# Reading an Interface Through Its Mutations: A Minibinder Against a YopX-Domain Protein

## The target and the starting design

The target was a YopX protein domain-containing protein from Bacteroidota. Nobody measured binding here: every structure and every outcome below was computed by a structure prediction model.

Target sequence: MRVKCKYCDVDLTDDLKEVQAPRQLKEVDGEDFIDRGQFFISDGEYYSGTKNQIIINKDDLRNSKNHPDLSRLNGCCGLDGLDGLNKVCVNGHEIGTEKSDCWIAHSIIFDNEKIKIE

The binder was a 79-residue minibinder built largely from β-strands.

Starting design: QNYIPQPLSSLDKLKNKISKREKHGITVSIEKKDGKYFAIIQREGKKPIEKEITKVLLDDNGKYILVYNDDGQENYYVV

Co-folded model of the target and the binder:
């Protein structure tokens, strides 16, 4: 599965494999939630309000940058992801939320309305 | 949005300001120690984290943005 920007079709990931066993996920503050090369369809348990959203390793996100609105980039040790979408594609279209703060497991959570799957 | 650098001494009027992020259980206060300014960042049930503020920006809405480094990356907090 490959994720692309819905508006401009830029690749946001390489090919990713679905997590085979949800117990492989790591719910440890400051560590990667999911391994590189994988995706998970959120069950809304660890990241509340994210049910059915595509979650990836933050290092798998390509052709992206931080949102230009600094008020979306609040965080202690990284991005806490509490102020809306904080990632855009290289062409400036909103795509999702990075969580990379020290009090949560690290990931990218796509907004399913802003992306498309191939 | 334009962000205009401000002198760190602008923070003297923001000491003990409660963050608008309290609804997430996060508070940020500003302390001055030995001529330096620190953000004291606290989440309920966690030990406070102290970060040296290296820059202050002012946005178009009159909000201050605290800038601090963490492992070579800039982090932000809007007050």
């Amino acid at each position: 599965m490959r994720v692309k920007c819905k508006y401009c079709d830029v690749d946001l990931t390489d090919d990713l494999k679905e997590v085979q066993a949800p117990r492989q996920l790591k719910e440890v503050d400051g560590e990667d939630f999911i391994d590189r090369g994988q995706f998970f369809i959120s069950d809304g348990e660890y990241y509340s309000g994210t049910k059915n959203q595509i979650i990836i390793n933050k290092d798998d996100l390509r052709n992206s940058k931080n949102h230009p609105d600094l008020s979306r980039l609040n965080g202690c040790c990284g991005l806490d992801g509490l102020d809306g979408l904080n990632k855009v594609c290289v062409n400036g279209h909103e795509i999702g939320t990075e969580k990379s703060d020290c009090w949560i497991a690290h990931s990218i959570i796509f907004d399913n309305e802003k992306i498309k799957i191939e | 949005q334009n962000y205009i650098p401000q002198p760190l001494s602008s923070l003297d009027k923001l000491k003990n300001k409660i963050s608008k992020r309290e609804k997430h259980g996060i508070t940020v206060s500003i302390e001055k120690k030995d001529g330096k300014y620190f953000a004291i960042i606290q989440r309920e049930g966690k030990k406070p984290i102290e970060k040296e503020i290296t820059k202050v920006l002012l946005d178009d809405n009159g909000k201050y943005i605290l800038v601090y480094n963490d492992d070579g990356q800039e982090n932000y907090y809007v007050v």

In the predicted complex, the binder sat on target loops around D69 and L73 to D83, the short helical stretch at L70 and S71, and the loop residues C102 and W103. Binder Y3, in a loop, rested against target L70 and made a side-chain H-bond to its backbone. Binder I41 and I49, on neighboring strands, covered target C76 and W103, and R43 also lay against W103. Two basic loop residues of the binder formed salt bridges: R21 with target D80 and D83, K46 with target D29. The last strand, residues 73 to 78, ran along target L70 to G78, with backbone H-bonds from Y76 to G75 and from V78 to N74.

Below, "the template" means the best design so far. Each variant was built on it and compared with it.

## Variant 1: D to K at position 59

The binder bearing D to K at position 59 was predicted to underperform the template. D59, on strand 4, had no steady target contact. K59 formed a salt bridge with target D69, as expected when a basic side chain meets an acidic one. The contacts therefore don't explain the loss. The template kept D59.

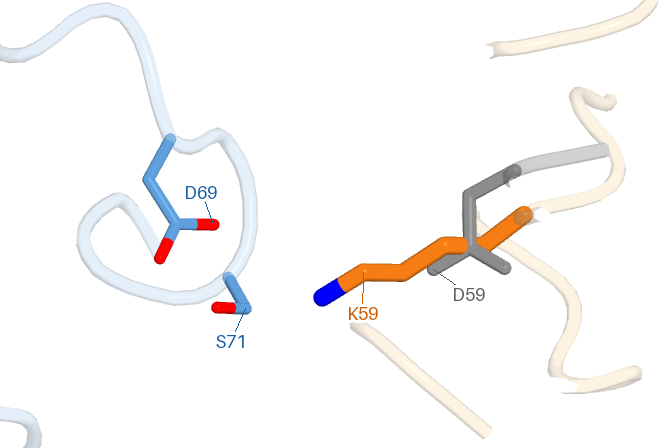
D to K at position 59 near target D69 and S71, with the old side chain in gray, the new one in orange and the target's residues in blue. Dashes in these pictures mark polar contacts in a single prediction; some don't hold up in repeat predictions, and the text doesn't count them.

## Variant 2: Y to F at position 3

As a result of Y to F at position 3, much of the predicted affinity toward the target was lost. Y3 had both rested against target L70 and H-bonded to its backbone. F3 kept the first contact but not the second. Phenylalanine is tyrosine without the hydroxyl, so the missing H-bond is the likely reason. The template kept Y3.

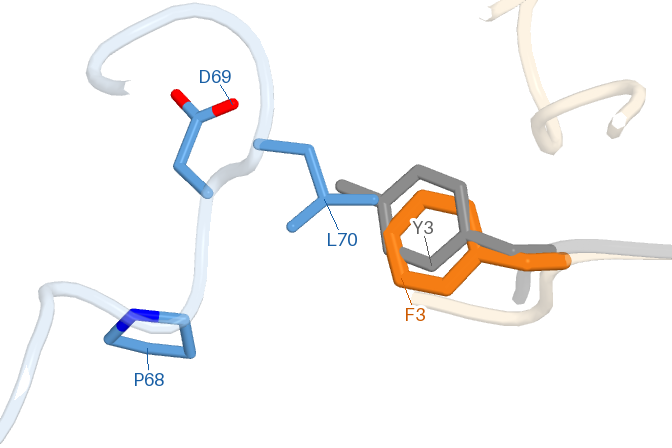
Y to F at position 3 beside target P68, D69 and L70.

## Variant 3: I to V at position 26, K to A at position 51, N to H at position 75

One would expect this triple variant to bind the target more weakly than the template. V26 (strand 1) now lay against target C76 and W103, where I26 had only grazed D80 and L82. A51 (strand 3) lost K51's contact with C76, while H75 (strand 6) settled on C77. The whole binder also shifted on the target, so the loss can't be assigned to any one mutation. None was kept.

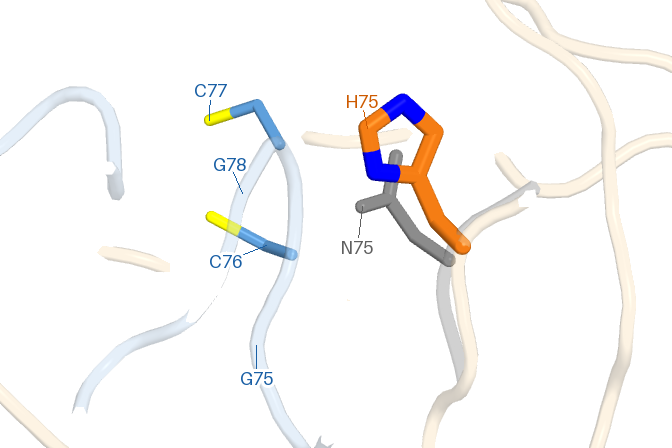
N to H at position 75 beside target G75, C76, C77 and G78.

## Variant 4: Y to M at position 3, I to A at position 41, I to V at position 49

Per the model, these three mutations together probably lower affinity for the target by a wide margin. M3 still touched target L70 but lost the H-bond to its backbone. A41 kept only slight contact with C76 and W103, probably because alanine is so much smaller than isoleucine. V49 still covered both residues and also reached C77 and C102. The damage can't be divided among the three, and the template was unchanged.

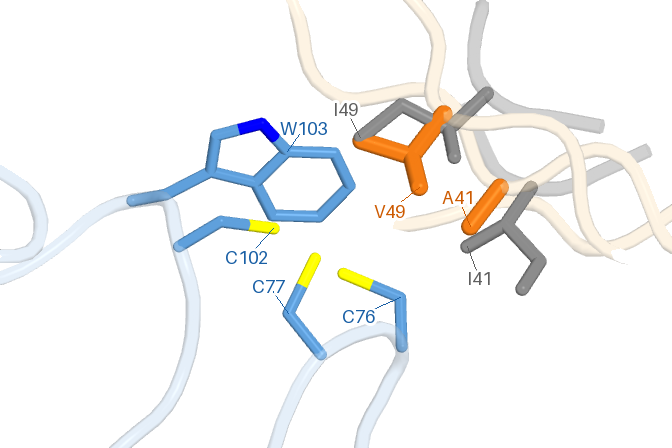
I to A at position 41 and I to V at position 49 near target C76, C77, C102 and W103.

## Variant 5: V to T at position 78

The binder bearing V to T at position 78 was predicted to outperform the template. On strand 6, T78 kept V78's contact with target S71 and its backbone H-bond to N74. Nearby, binder N75 gained a side-chain H-bond to the backbone of C76. Threonine is close to valine in size but more polar, which may suit the polar S71 and N74. T78 was carried forward.

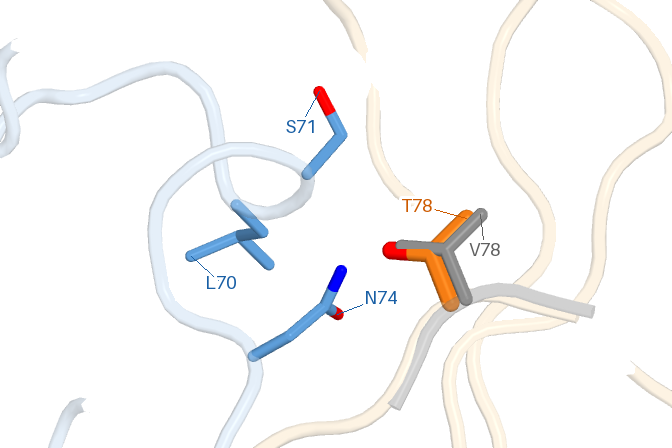
V to T at position 78 near target L70, S71 and N74.

## Variant 6: R to K at position 43, N to K at position 75, Y to W at position 76

As a result of these three mutations, predicted affinity toward the target was neither gained nor lost. K43 (strand 2) stayed against target W103, as R43 had. K75's side chain H-bonded to the backbone of C77 rather than C76. W76 kept Y76's contacts with L70 and L73 but not its backbone H-bonds with G75. One aromatic residue replaced another at 76, which may be why that contact held. The template stayed as it was.

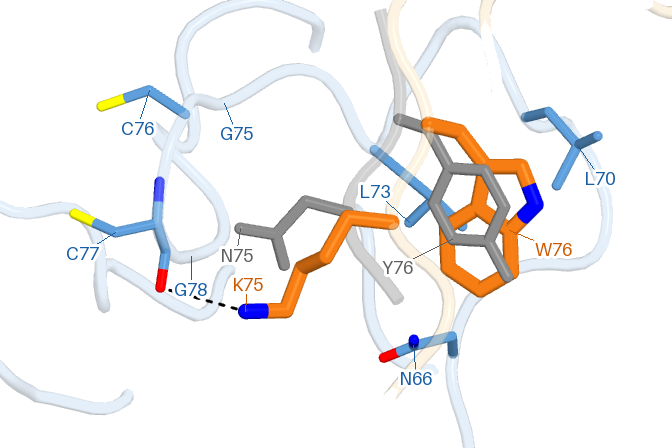
Y to W at position 76 and N to K at position 75 near target L70, L73, G75, C76 and C77.

## Variant 7: N to R at position 75

One would expect the N to R at position 75 variant to bind the target about as tightly as the template. N75 had H-bonded through its side chain to the backbone of target C76. R75 gave that up and lay against C77 and G78 instead. One contact may have paid for the other. N75 remained in the template.

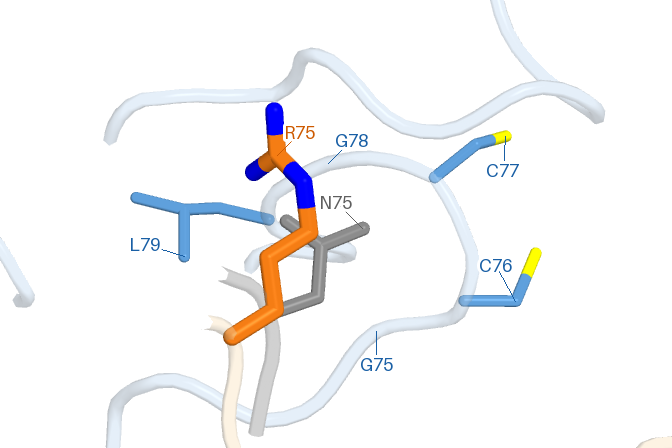
N to R at position 75 near target G75, C76, C77 and G78.

## Variant 8: H to L at position 24, I to L at position 41, I to W at position 49

Per the model, this combination probably lowers affinity for the target substantially. L24, in a loop, kept H24's contact with target L82 and added D80. L41 and W49 both stayed on C76 but lost W103, and K46's salt bridge with D29 disappeared. Tryptophan's extra bulk may have disturbed this patch, though the three mutations weren't separated. None was kept.

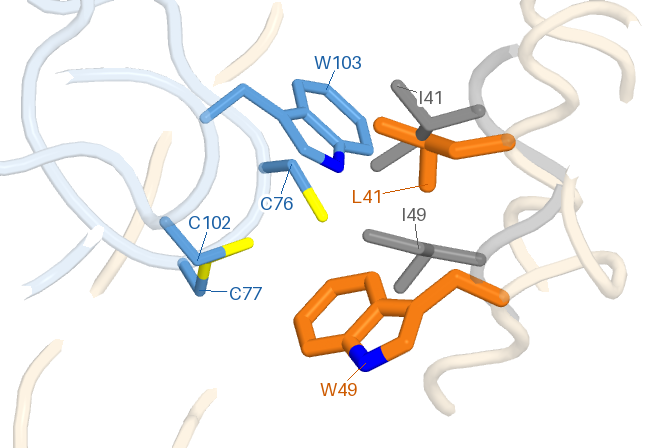
I to L at position 41 and I to W at position 49 near target C76, C77, C102 and W103.

## Variant 9: Y to W at position 3

The binder bearing Y to W at position 3 was predicted to fall far short of the template. W3 still rested against target L70 but no longer H-bonded to its backbone. A large aromatic ring, it seems, does not replace that H-bond. Y3 was retained.

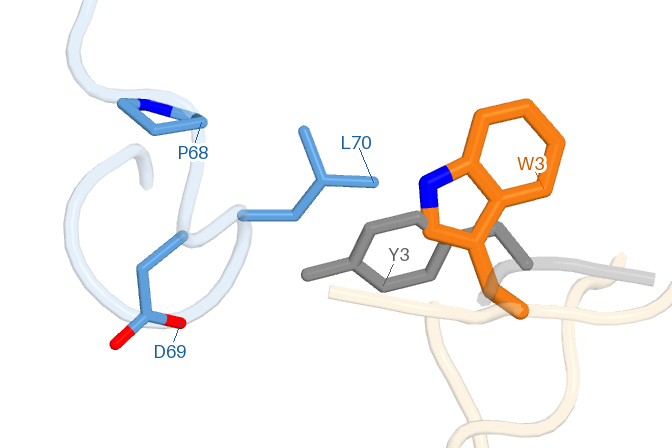
Y to W at position 3 beside target P68, D69 and L70.

## Variant 10: N to Y at position 75, Y to V at position 76, T to S at position 78

As a result of these three mutations, predicted affinity toward the target was lost. Y75 swapped N75's H-bond for contact with target C77 and G78. V76 still reached L73 but not L70, plausibly because valine is smaller than tyrosine. S78 kept T78's contacts and added a side-chain H-bond to N74. The loss belongs to the set, and the template did not change.

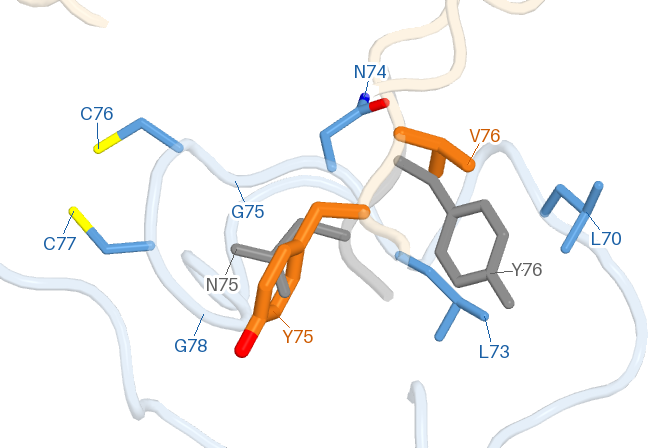
Y to V at position 76 and N to Y at position 75 near target L70, L73, C76, C77 and G78.

## Variant 11: R to K at position 43, K to R at position 63, Y to Q at position 77

One would expect this triple variant to bind the target more tightly than the template. K43 stayed against target W103, Q77 stayed against N74, and R63 (strand 5) gained only slight contact with S71. Elsewhere, H24 gained a side-chain H-bond to the backbone of L82 and T78 gained one to N74, while N75 lost its H-bond to C76. Glutamine's polarity may suit N74 better than tyrosine's ring, but the mutations weren't tested apart. All three were carried forward.

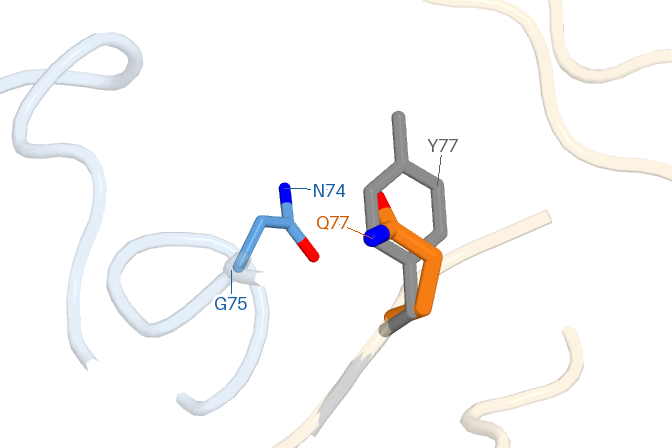
Y to Q at position 77 near target N74 and G75.

## Variant 12: H to I at position 24, I to R at position 65, Q to W at position 73

Per the model, these mutations together probably cause a large drop in affinity for the target. I24 still covered target L82 but lost H24's H-bond to its backbone, which isoleucine's hydrocarbon side chain cannot make. R65 (strand 5) moved from L70 to S71, and W73 lost Q73's slight contact with C77 and G78. The share of each is unknown. The template was unchanged.

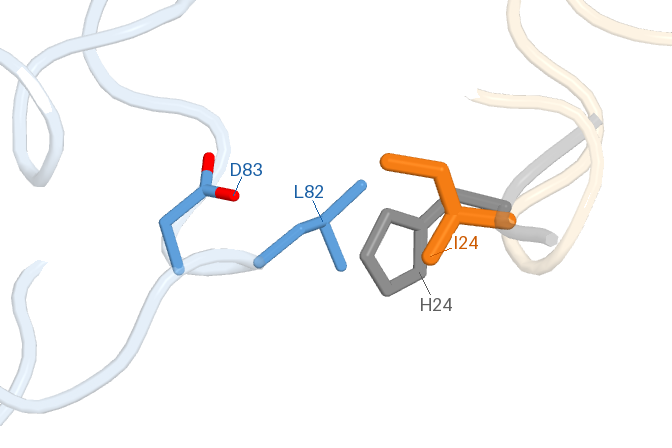
H to I at position 24 near target L82 and D83.

## Variant 13: Y to F at position 3, K to R at position 46, Y to N at position 76

The binder bearing these three mutations was predicted to underperform the template badly. F3 again lost the H-bond to the backbone of target L70, a change already linked to a large predicted loss on its own. R46 preserved the salt bridge with D29 and the contact with W103. N76 made side-chain H-bonds to the backbones of L70 and L73 but no longer covered them, as expected of a small polar residue. None was kept.

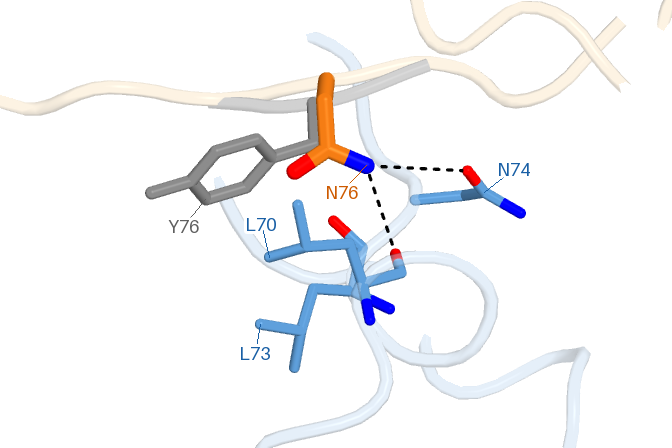
Y to N at position 76 near target L70, L73 and N74.

## Variant 14: K to G at position 43, R to V at position 63, Y to T at position 76

As a result of these three mutations, a large part of the predicted affinity toward the target was lost. G43, with no side chain, had only slight contact with target W103. V63 lost R63's faint touch on S71. T76 gained several H-bonds around L70 to N74 but no longer rested against L70. The added H-bonds evidently did not offset the combined changes. The template stayed put.

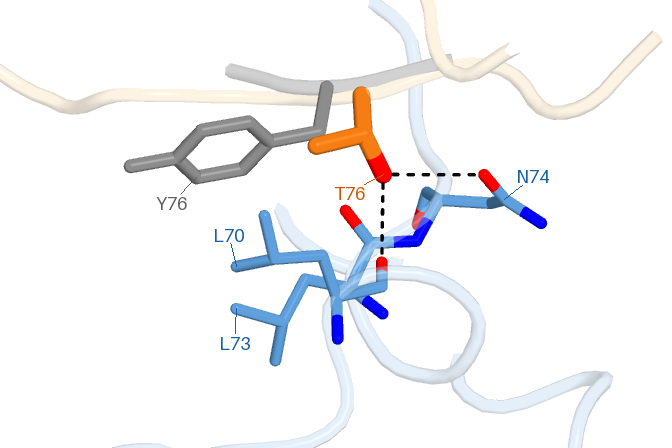
Y to T at position 76 near target L70, L73 and N74.

## Variant 15: Q to F at position 42, I to Y at position 65, Y to N at position 68

One would expect this triple variant to bind the target more tightly than the template. Y65 covered both target L70 and S71, where I65 had reached only L70, perhaps because tyrosine is larger. N68 (strand 5) traded Y68's H-bond to the backbone of G75 for one to C76. F42 had only slight contact with W103, as Q42 had. Nearby, H24 gained an H-bond to D83 and Q73 one to the backbone of C77. All three mutations were carried forward, with no way to rank them.

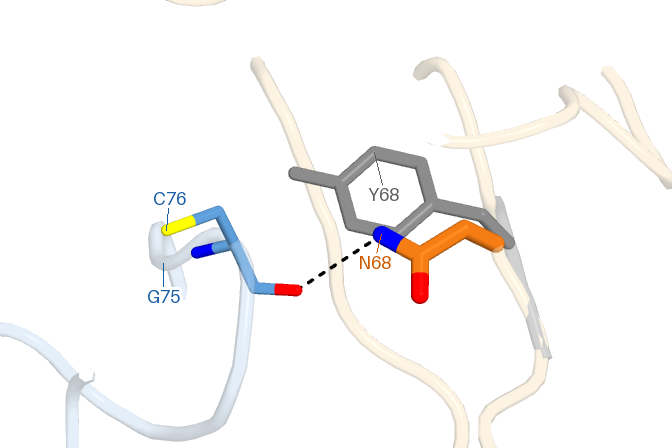
Y to N at position 68 near target G75 and C76.

## Variant 16: N to R at position 75, on the updated template

Per the model, N to R at position 75 probably lowers affinity for the target in this setting. N75 now H-bonded through its side chain to the backbones of target C76 and G78. R75 made only slight contact there, and the H-bonds from N68 and Q73 vanished too. With more contacts in place around N75, the larger, charged arginine may have had more to disrupt than before. N75 was kept.

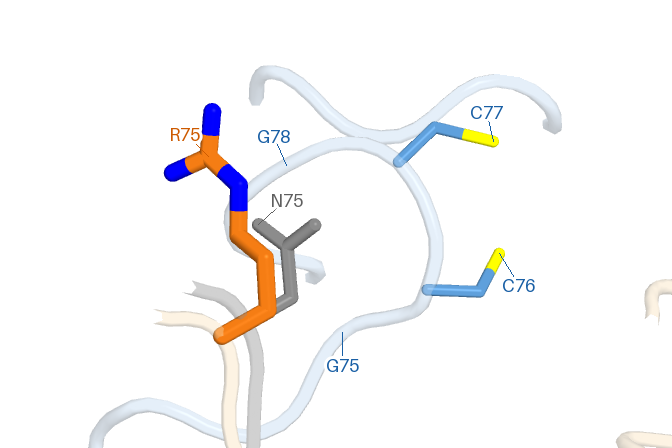
N to R at position 75 near target G75, C76, C77 and G78.

## Variant 17: H to L at position 24, K to R at position 46, N to R at position 75

The binder bearing these three mutations was predicted to underperform the template. L24 still covered target L82 but lost H24's H-bonds to the backbone of L82 and to D83, as a nonpolar side chain must. R46 kept the salt bridge with D29 and added an H-bond to the backbone of W103. R75 again lost N75's H-bonds, which may account for part of the result. None was kept.

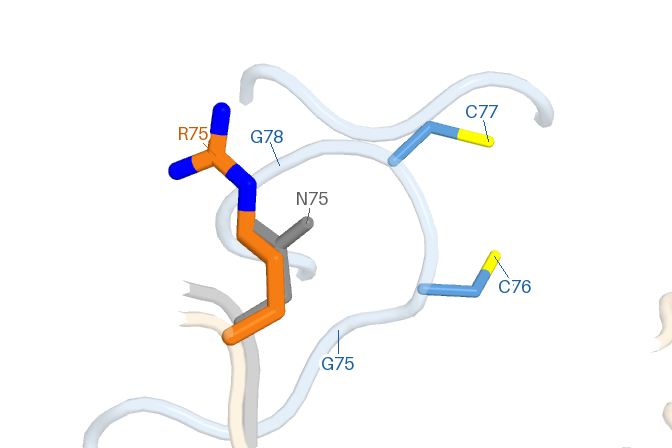
N to R at position 75, from the triple variant, near target G75, C76, C77 and G78.

## Variant 18: D to K at position 59, on the updated template

As a result of D to K at position 59, predicted affinity toward the target was lost. K59 only grazed target D69 this time, and binder Y65 gained an H-bond to S71. Once more, the contacts offer no explanation. D59 stayed.

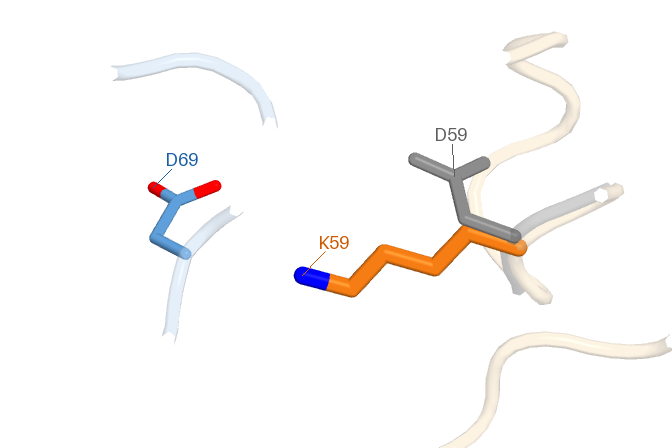
D to K at position 59 near target D69.

## Variant 19: Y to F at position 3, K to A at position 47, K to E at position 51

One would expect this triple variant to bind the target much more weakly than the template. A47 and E51 kept the same slight contacts as the lysines they replaced, with W103 and with C76 and C77 respectively. F3 lost the H-bond to the backbone of target L70, which is the likeliest source of the damage. The template was unchanged.

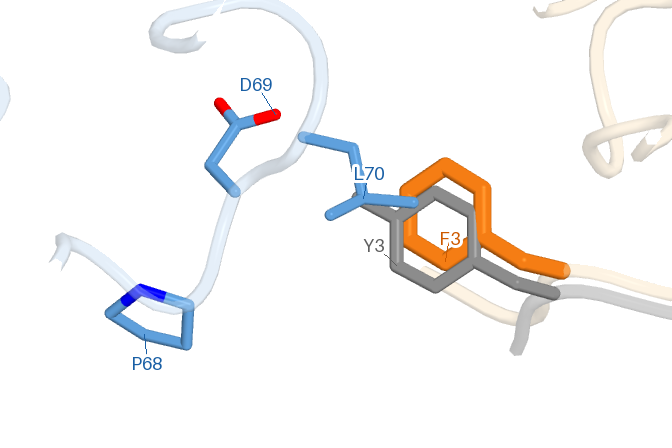
Y to F at position 3 beside target P68, D69 and L70.

## The final design

The best design overall was the template from variant 15. It carried seven mutations: Q to F at 42, R to K at 43, K to R at 63, I to Y at 65, Y to N at 68, Y to Q at 77 and V to T at 78. It was predicted to bind far better than the starting design, though whether it binds at all is unknown.

Final design: QNYIPQPLSSLDKLKNKISKREKHGITVSIEKKDGKYFAIIFKEGKKPIEKEITKVLLDDNGRYYLVNNDDGQENYQTV

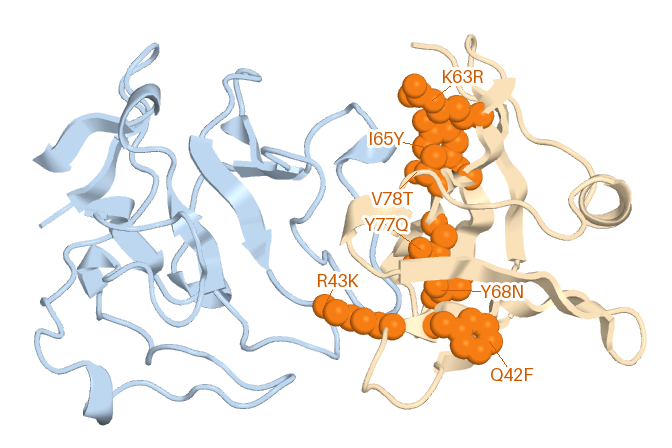
The whole final complex, with the target in pale blue, the binder in pale orange and the side chains that differ from the start as orange spheres.

## What this target wants from a binder

The clearest preference in the predictions is for tyrosine at binder position 3, which both covers target L70 and H-bonds to its backbone. Phenylalanine and tryptophan each kept the first contact, lost the second and were predicted to be much weaker.

Along the last strand, the predictions favor an aromatic residue at 76 against L70 and L73. Tryptophan appeared in a neutral set, while valine, asparagine and threonine appeared only in losing ones. Threonine at 78 was favored on its own beside S71 and N74. Asparagine at 75 matters more in the final design, where arginine was predicted to cost affinity, than it did earlier. Glutamine at 77, tyrosine at 65 and asparagine at 68 came in with winning sets, so their individual worth is unproven.

Around target C76 and W103, the safest choice is to keep isoleucine at 41 and 49, since every set that changed them lost, though always with other mutations present. Lysine at 43 suits W103 at least as well as arginine in the sets tried. Histidine at 24 can both cover L82 and H-bond; leucine and isoleucine there appeared only in losing sets. Target D29, D80 and D83 call for basic partners, supplied by K46 and R21, although R21 was never varied.

What to avoid, on these predictions, is giving up the H-bond at position 3, shrinking the side chain at 76, or replacing D59 with lysine. That last mutation was predicted to hurt twice, even when it formed a new salt bridge, a reminder that an added contact does not guarantee a better binder.